Scientist: The target is a Zn-ribbon domain-containing OB-fold protein from Pseudomonadota.

Target sequence: MTTTTDSLASHGNPLLPEFLAAGSEGRLLLRWCNACERSHWYPRHICPHCFNPATAWRESPGLGEIYAFSIMRRAATPYVIAYVQLDEGVTMMTNIQTHDLDGVRIGQRVRATFGGPALADGLPVFRRVE

Starting nanobody, numbered sequentially along the chain: QVQLVESGGGLVQAGGSLRLSCVVSGSFTNNDILGWYRQAPGKQRELVAAIFGRGKTYYVDSVKGRFTISKDNAKKTVYLQMNSLKPEDTADYFCNLDRLFPFGSEVWGQGTQVTVSS

Colleague: All the structures and outcomes here are a structural model's predictions, plausible but not confirmed by measurement.

Scientist: Take the nanobody with valine in place of Ile33 in CDR1 and arginine in place of Ser105 in CDR3. Ile33 rests on the target's Ile46 and Phe51, while Ser105 grazes its Arg44. Is this variant predicted to hold on as well as before?

Colleague: No, far less well, and no reliable bound arrangement emerges. An arginine near the target's Arg44 might be repelled, but neither substitution can be singled out.

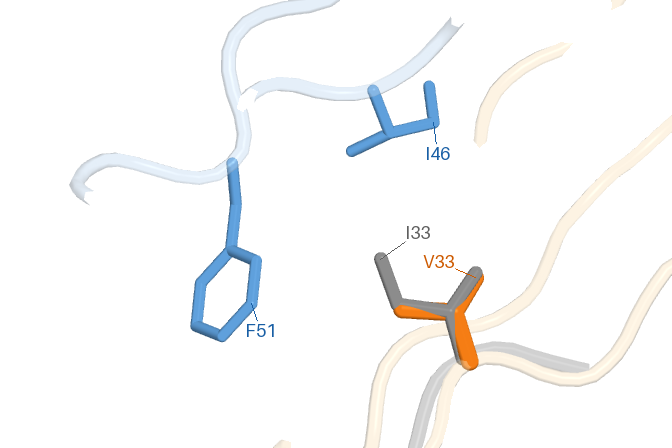
Valine in place of Ile33, with the variant overlaid on the earlier pose near Ile46 and Phe51; close-ups show old side chains gray, new ones orange and target residues blue. The close-ups each come from a single predicted structure, whose polar contacts are dashed; some don't hold up in repeat predictions, and the text doesn't count them.

Scientist: Consider leucine in place of Tyr58, a CDR2 residue lying against the target's Ile46 and Pro53. I claim this variant and the parent sequence bind about equally. True or false?

Colleague: False; predicted binding is much worse, with no dependable placement on the target. Leucine is also hydrophobic, but probably lacks the reach and flat face to cover that patch.

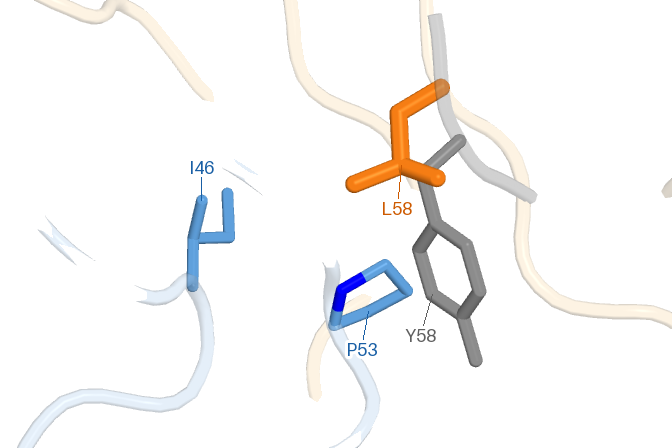
Leucine in place of Tyr58, with the target's Ile46 and Pro53.

Scientist: In CDR3, Pro102 makes a backbone hydrogen bond to the target's Trp41, and Gly104 brushes its Tyr42 and Arg44. True or false: threonine in place of Pro102, with lysine in place of Gly104, strengthens binding.

Colleague: False; computed binding gets weaker. Lys104 forms a salt bridge with the target's Asp121, but Thr102 only skims Arg44, and the loop's backbone bonds to Trp41 and Arg44 disappear. Either substitution could be disturbing the loop's shape.

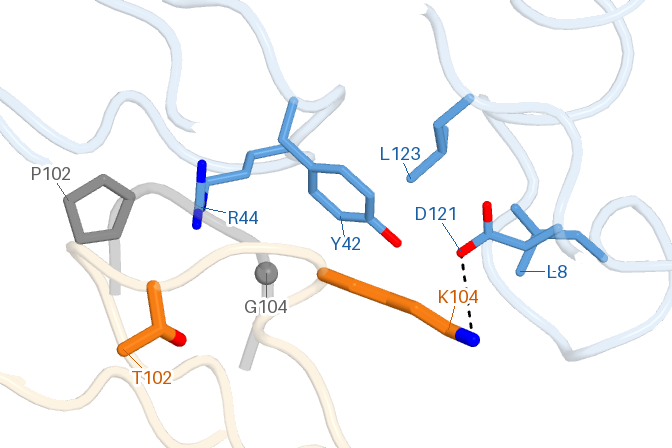
Threonine in place of Pro102 and lysine in place of Gly104, with the target's Tyr42, Arg44 and Asp121.

Scientist: Phe103 in CDR3 sits against the target's strand residues Tyr83, Thr91, Met92 and Met93. Might aspartate in place of Phe103 be expected to bind more poorly?

Colleague: No; it should bind better, and this variant becomes the parent sequence. Asp103 nestles against the target's Trp41 and Met93, hydrogen bonding to Trp41 and the Met93 backbone. Those directional bonds apparently outweigh the lost aromatic contact.

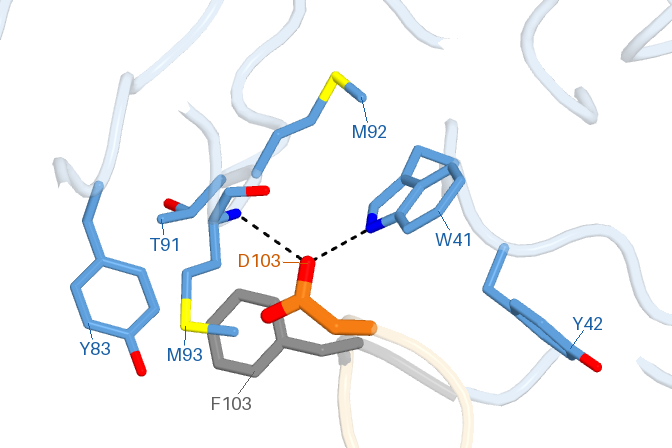
Aspartate in place of Phe103, with the target's Trp41, Tyr83, Thr91, Met92 and Met93.

Scientist: With glutamine in place of Ile33, the residue against the target's Ile46 and Phe51, does the nanobody still hold on as well?

Colleague: Yes, the prediction is better still, so Gln33 joins the parent sequence. It makes only glancing contact with the target's Ile46, so the contacts don't explain the gain.

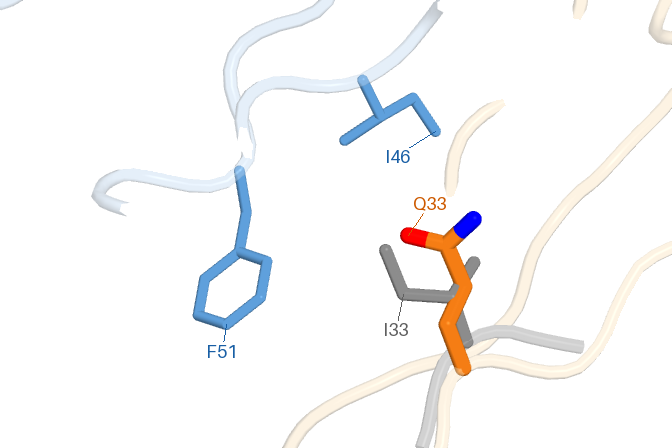
Glutamine in place of Ile33, with the target's Ile46 and Phe51.

Scientist: Leu100 in CDR3 leans on the target's Arg44 and Phe51. Suppose I say phenylalanine in place of Leu100 leaves binding about equal. True or false?

Colleague: False; the variant is predicted to bind worse. Phe100 keeps both contacts and adds the target's Pro48, so touching more doesn't guarantee improvement. The rigid ring may fit awkwardly.

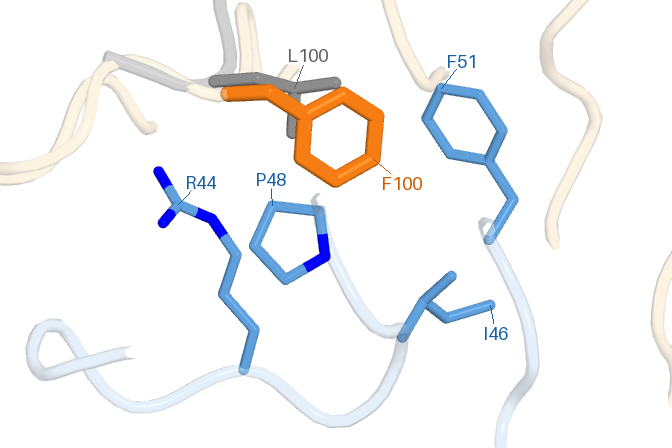
Phenylalanine in place of Leu100, with the target's Arg44, Pro48 and Phe51.

Scientist: What about aspartate in place of Leu100, plus tyrosine in place of Pro102? These replace the residue on the target's Arg44 and Phe51 and the one whose backbone bonds to Trp41. True or false: binding strengthens.

Colleague: False; modelled binding is far weaker, and no trustworthy complex appears. A charge beside the target's Phe51 could be costly, as could losing proline's rigidity, but their effects can't be separated.

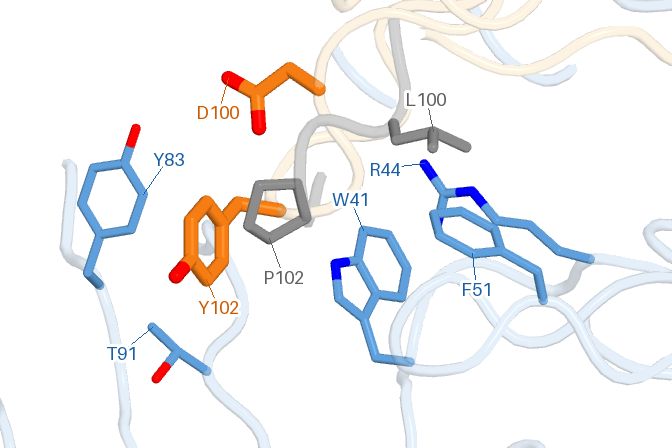
Aspartate in place of Leu100 and tyrosine in place of Pro102, with the target's Trp41, Arg44 and Phe51.

Scientist: Phe52 in CDR2 contacts the target's Ile46 and Phe51. Might arginine in place of Phe52 bind more poorly?

Colleague: No; binding should be similar, and the parent sequence stays. Arg52 hydrogen bonds to the backbone of the target's Cys47 and Pro48 and lies along Pro48 and Phe51. The nanobody shifts, bringing its Ala50, Lys56 and Tyr58 onto Phe51. However, its Leu100 leaves Phe51, and CDR3 loses its backbone bonds to Arg44 and Trp41. Gains and losses seem to cancel.

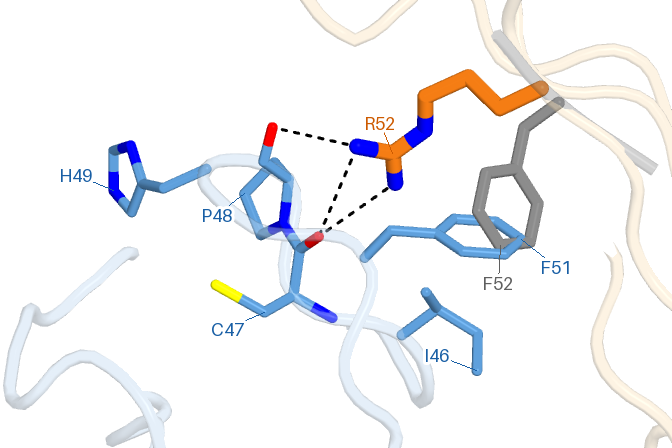
Arginine in place of Phe52, with the target's Ile46, Cys47, Pro48 and Phe51.

Scientist: Asp103 hydrogen bonds to the target's Trp41 and Met93. With proline in place of Asp103, is the grip as good as before?

Colleague: No, it is predicted to be much poorer. Pro103 touches the target's Trp41 and Tyr42, but its ring cannot make aspartate's hydrogen bonds. The nanobody also moves, losing the backbone bonds from Phe101 and Pro102, though Leu100 gains one to the target's Arg44. Proline probably distorts the loop as well.

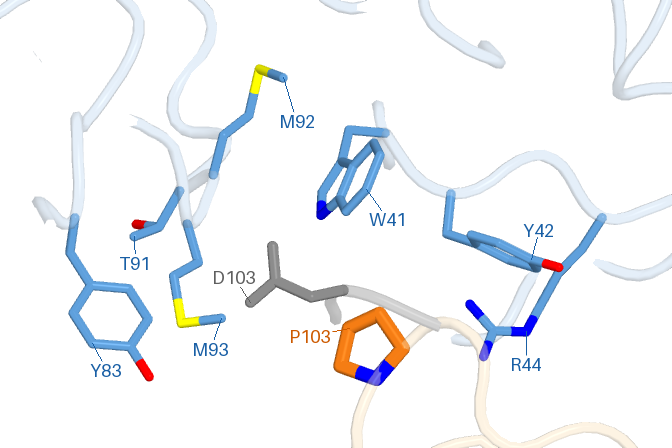
Proline in place of Asp103, with the target's Trp41, Tyr42, Arg44 and Met93.

Scientist: Gly104 only lightly meets the target's Tyr42 and Arg44. My claim is that valine in place of Gly104 binds about as well as the parent sequence. True or false?

Colleague: False; computed binding is far worse, without a credible docked arrangement. The earlier variant carrying lysine here also suffered, so the loop may need glycine's small size or backbone freedom.

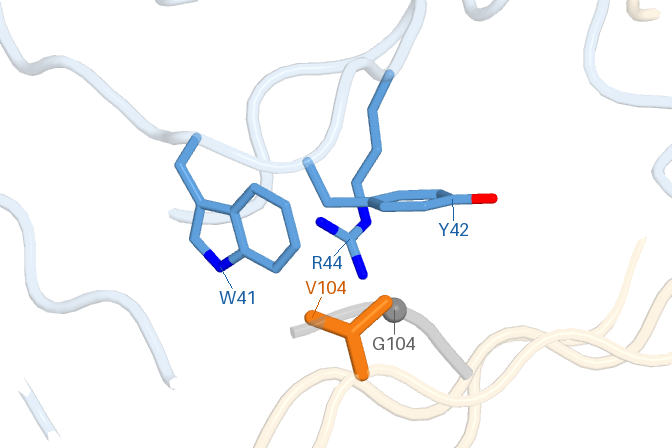
Valine in place of Gly104, with the target's Trp41, Tyr42 and Arg44.

Scientist: Take glutamate in place of Asp103 and aspartate in place of Glu106, both in CDR3. Asp103 bonds to the target's Trp41 and Met93, while Glu106 touches its His11 and hydrogen bonds to Asn13 and Tyr42. True or false: this strengthens binding.

Colleague: False; predicted binding falls sharply. Glu103 rests on the target's Trp41 and Tyr42 without hydrogen bonding, and Asp106 keeps only Tyr42. The backbone bonds from the nanobody's Phe101 and Pro102 go too, despite new bonds elsewhere. Both charges are preserved, so side-chain length likely matters at one or both positions.

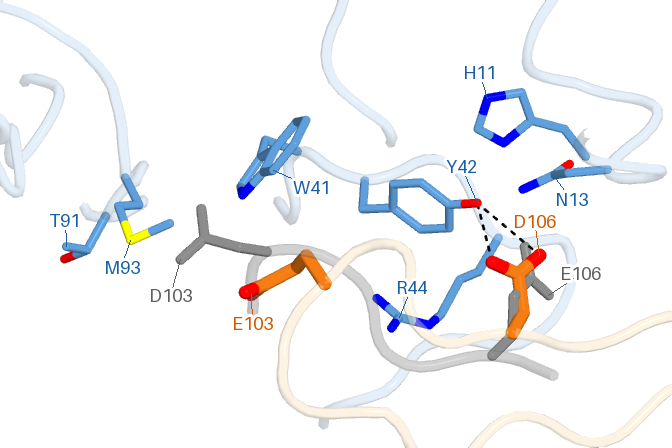
Glutamate in place of Asp103 and aspartate in place of Glu106, with the target's His11, Asn13, Trp41, Tyr42 and Met93.

Scientist: Phe101 in CDR3 hydrogen bonds through its backbone to the target's Arg44. Would you expect poorer binding with glutamate in place of Phe101?

Colleague: No; it should be similar, so the parent sequence is unchanged. Glu101 makes the same backbone bond, which presumably explains why such a different side chain is tolerated.

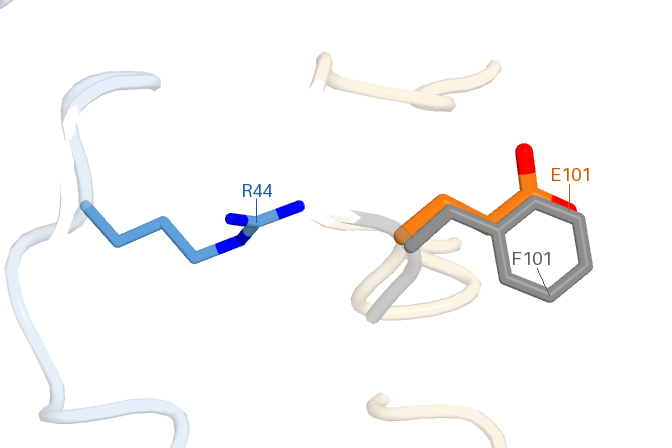
Glutamate in place of Phe101, with the target's Arg44.

Scientist: Now combine arginine in place of Phe52, which touches the target's Ile46 and Phe51, with glutamate in place of Phe101, whose backbone bonds to Arg44. Does that hold on as well as the parent sequence?

Colleague: Yes, and even better in the prediction, so both are carried forward. Arg52 again bonds to the target's Cys47 and Pro48 backbone, and the nanobody's Ala50, Lys56 and Tyr58 gather on Phe51. Leu100 loses its contacts, but this time CDR3 keeps its backbone bonds to Arg44 and Trp41. That may be why two individually neutral substitutions help together.

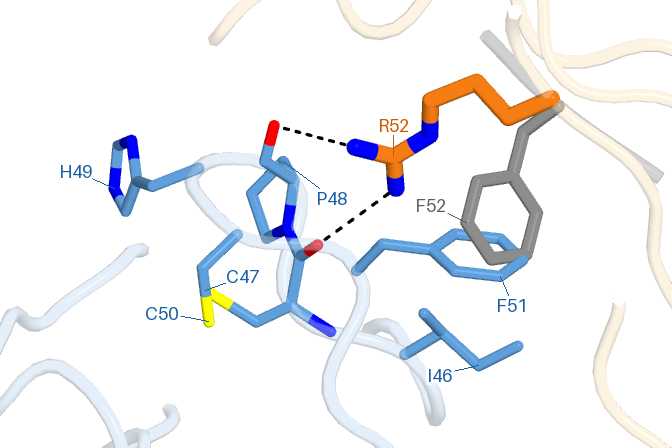
Arginine in place of Phe52, with the target's Ile46, Cys47, Pro48 and Phe51.

Scientist: Lys56 in CDR2 now lies against the target's Phe51. I claim leucine in place of Lys56 binds about equally. True or false?

Colleague: True, about equally as modelled, and the parent sequence keeps lysine. Leu56 also touches the target's Phe51, suggesting that either carbon chain serves and the charge matters little.

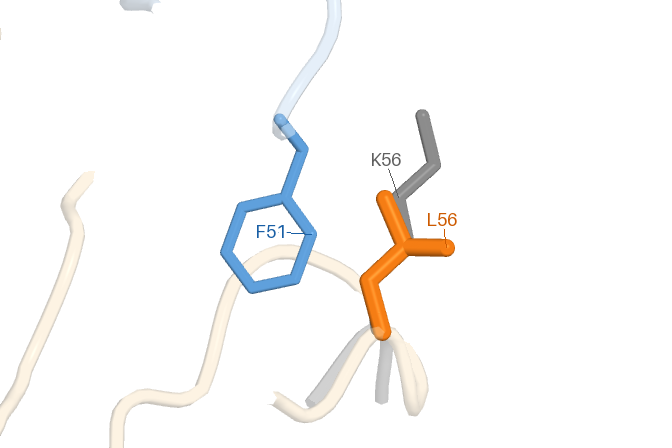
Leucine in place of Lys56, with the target's Phe51.

Scientist: Arg52 bonds to the target's Cys47 and Pro48, and Asp103 to its Trp41 and Met93. True or false: phenylalanine in place of both Arg52 and Asp103 strengthens binding.

Colleague: False; binding is expected to be far weaker. Phe52 returns to the target's Ile46 and Phe51, and Phe103 to Tyr83, Thr91 and Met92. The nanobody's Leu100 regains Phe51, but Ala50, Lys56 and Tyr58 leave it. Losing the hydrogen bonds at both substituted positions is a likely cause.

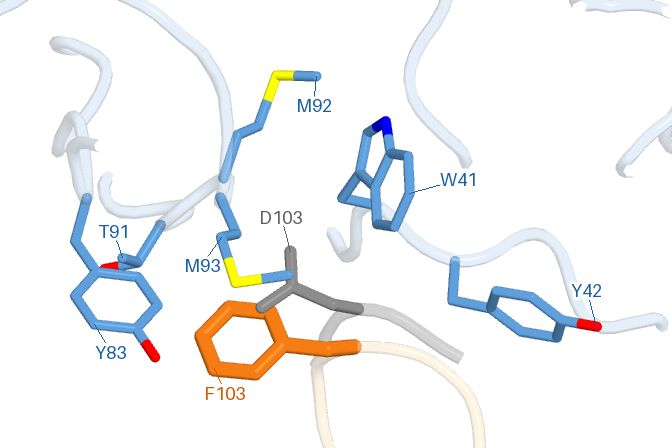
Phenylalanine in place of Asp103, with the target's Trp41, Tyr83, Thr91, Met92 and Met93.

Scientist: Which design comes out best overall?

Colleague: The one with Gln33, Arg52, Glu101 and Asp103. It is predicted to bind far better than the starting nanobody, with a confidently modelled interface.

Its sequence is: QVQLVESGGGLVQAGGSLRLSCVVSGSFTNNDQLGWYRQAPGKQRELVAAIRGRGKTYYVDSVKGRFTISKDNAKKTVYLQMNSLKPEDTADYFCNLDRLEPDGSEVWGQGTQVTVSS

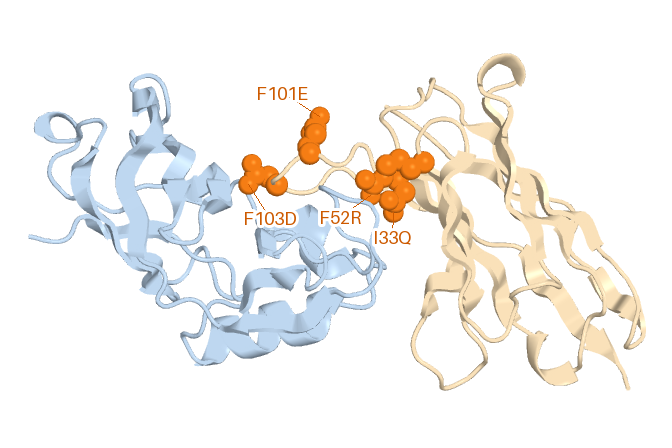
The whole final complex, with the target pale blue, the nanobody pale orange and side chains that differ from the start as orange spheres.

Scientist: So what does this target want from a binder?

Colleague: The predictions favor well-placed hydrogen bonds alongside selective hydrophobic contact. In CDR3, they favor a short acidic residue at 103 for the target's Trp41 and Met93, glycine at 104, and Glu106 reaching its Asn13 and Tyr42. Glu101 and Pro102 supply backbone bonds to the target's Arg44 and Trp41.

Around the target's Ile46 to Pro53, they favor aromatic Tyr58, Arg52 when paired with Glu101, and Gln33, with lysine or leucine at 56. The nanobody's Asp98 forms a salt bridge with the target's Arg44, and its framework Tyr37 and Trp108 cover the target's Pro14, though no variant tests these.

The predictions argue against leucine at 58, phenylalanine at 100, proline or phenylalanine at 103, and valine at 104. Less certainly, since they change only in pairs, they discourage replacing Pro102 or shortening Glu106.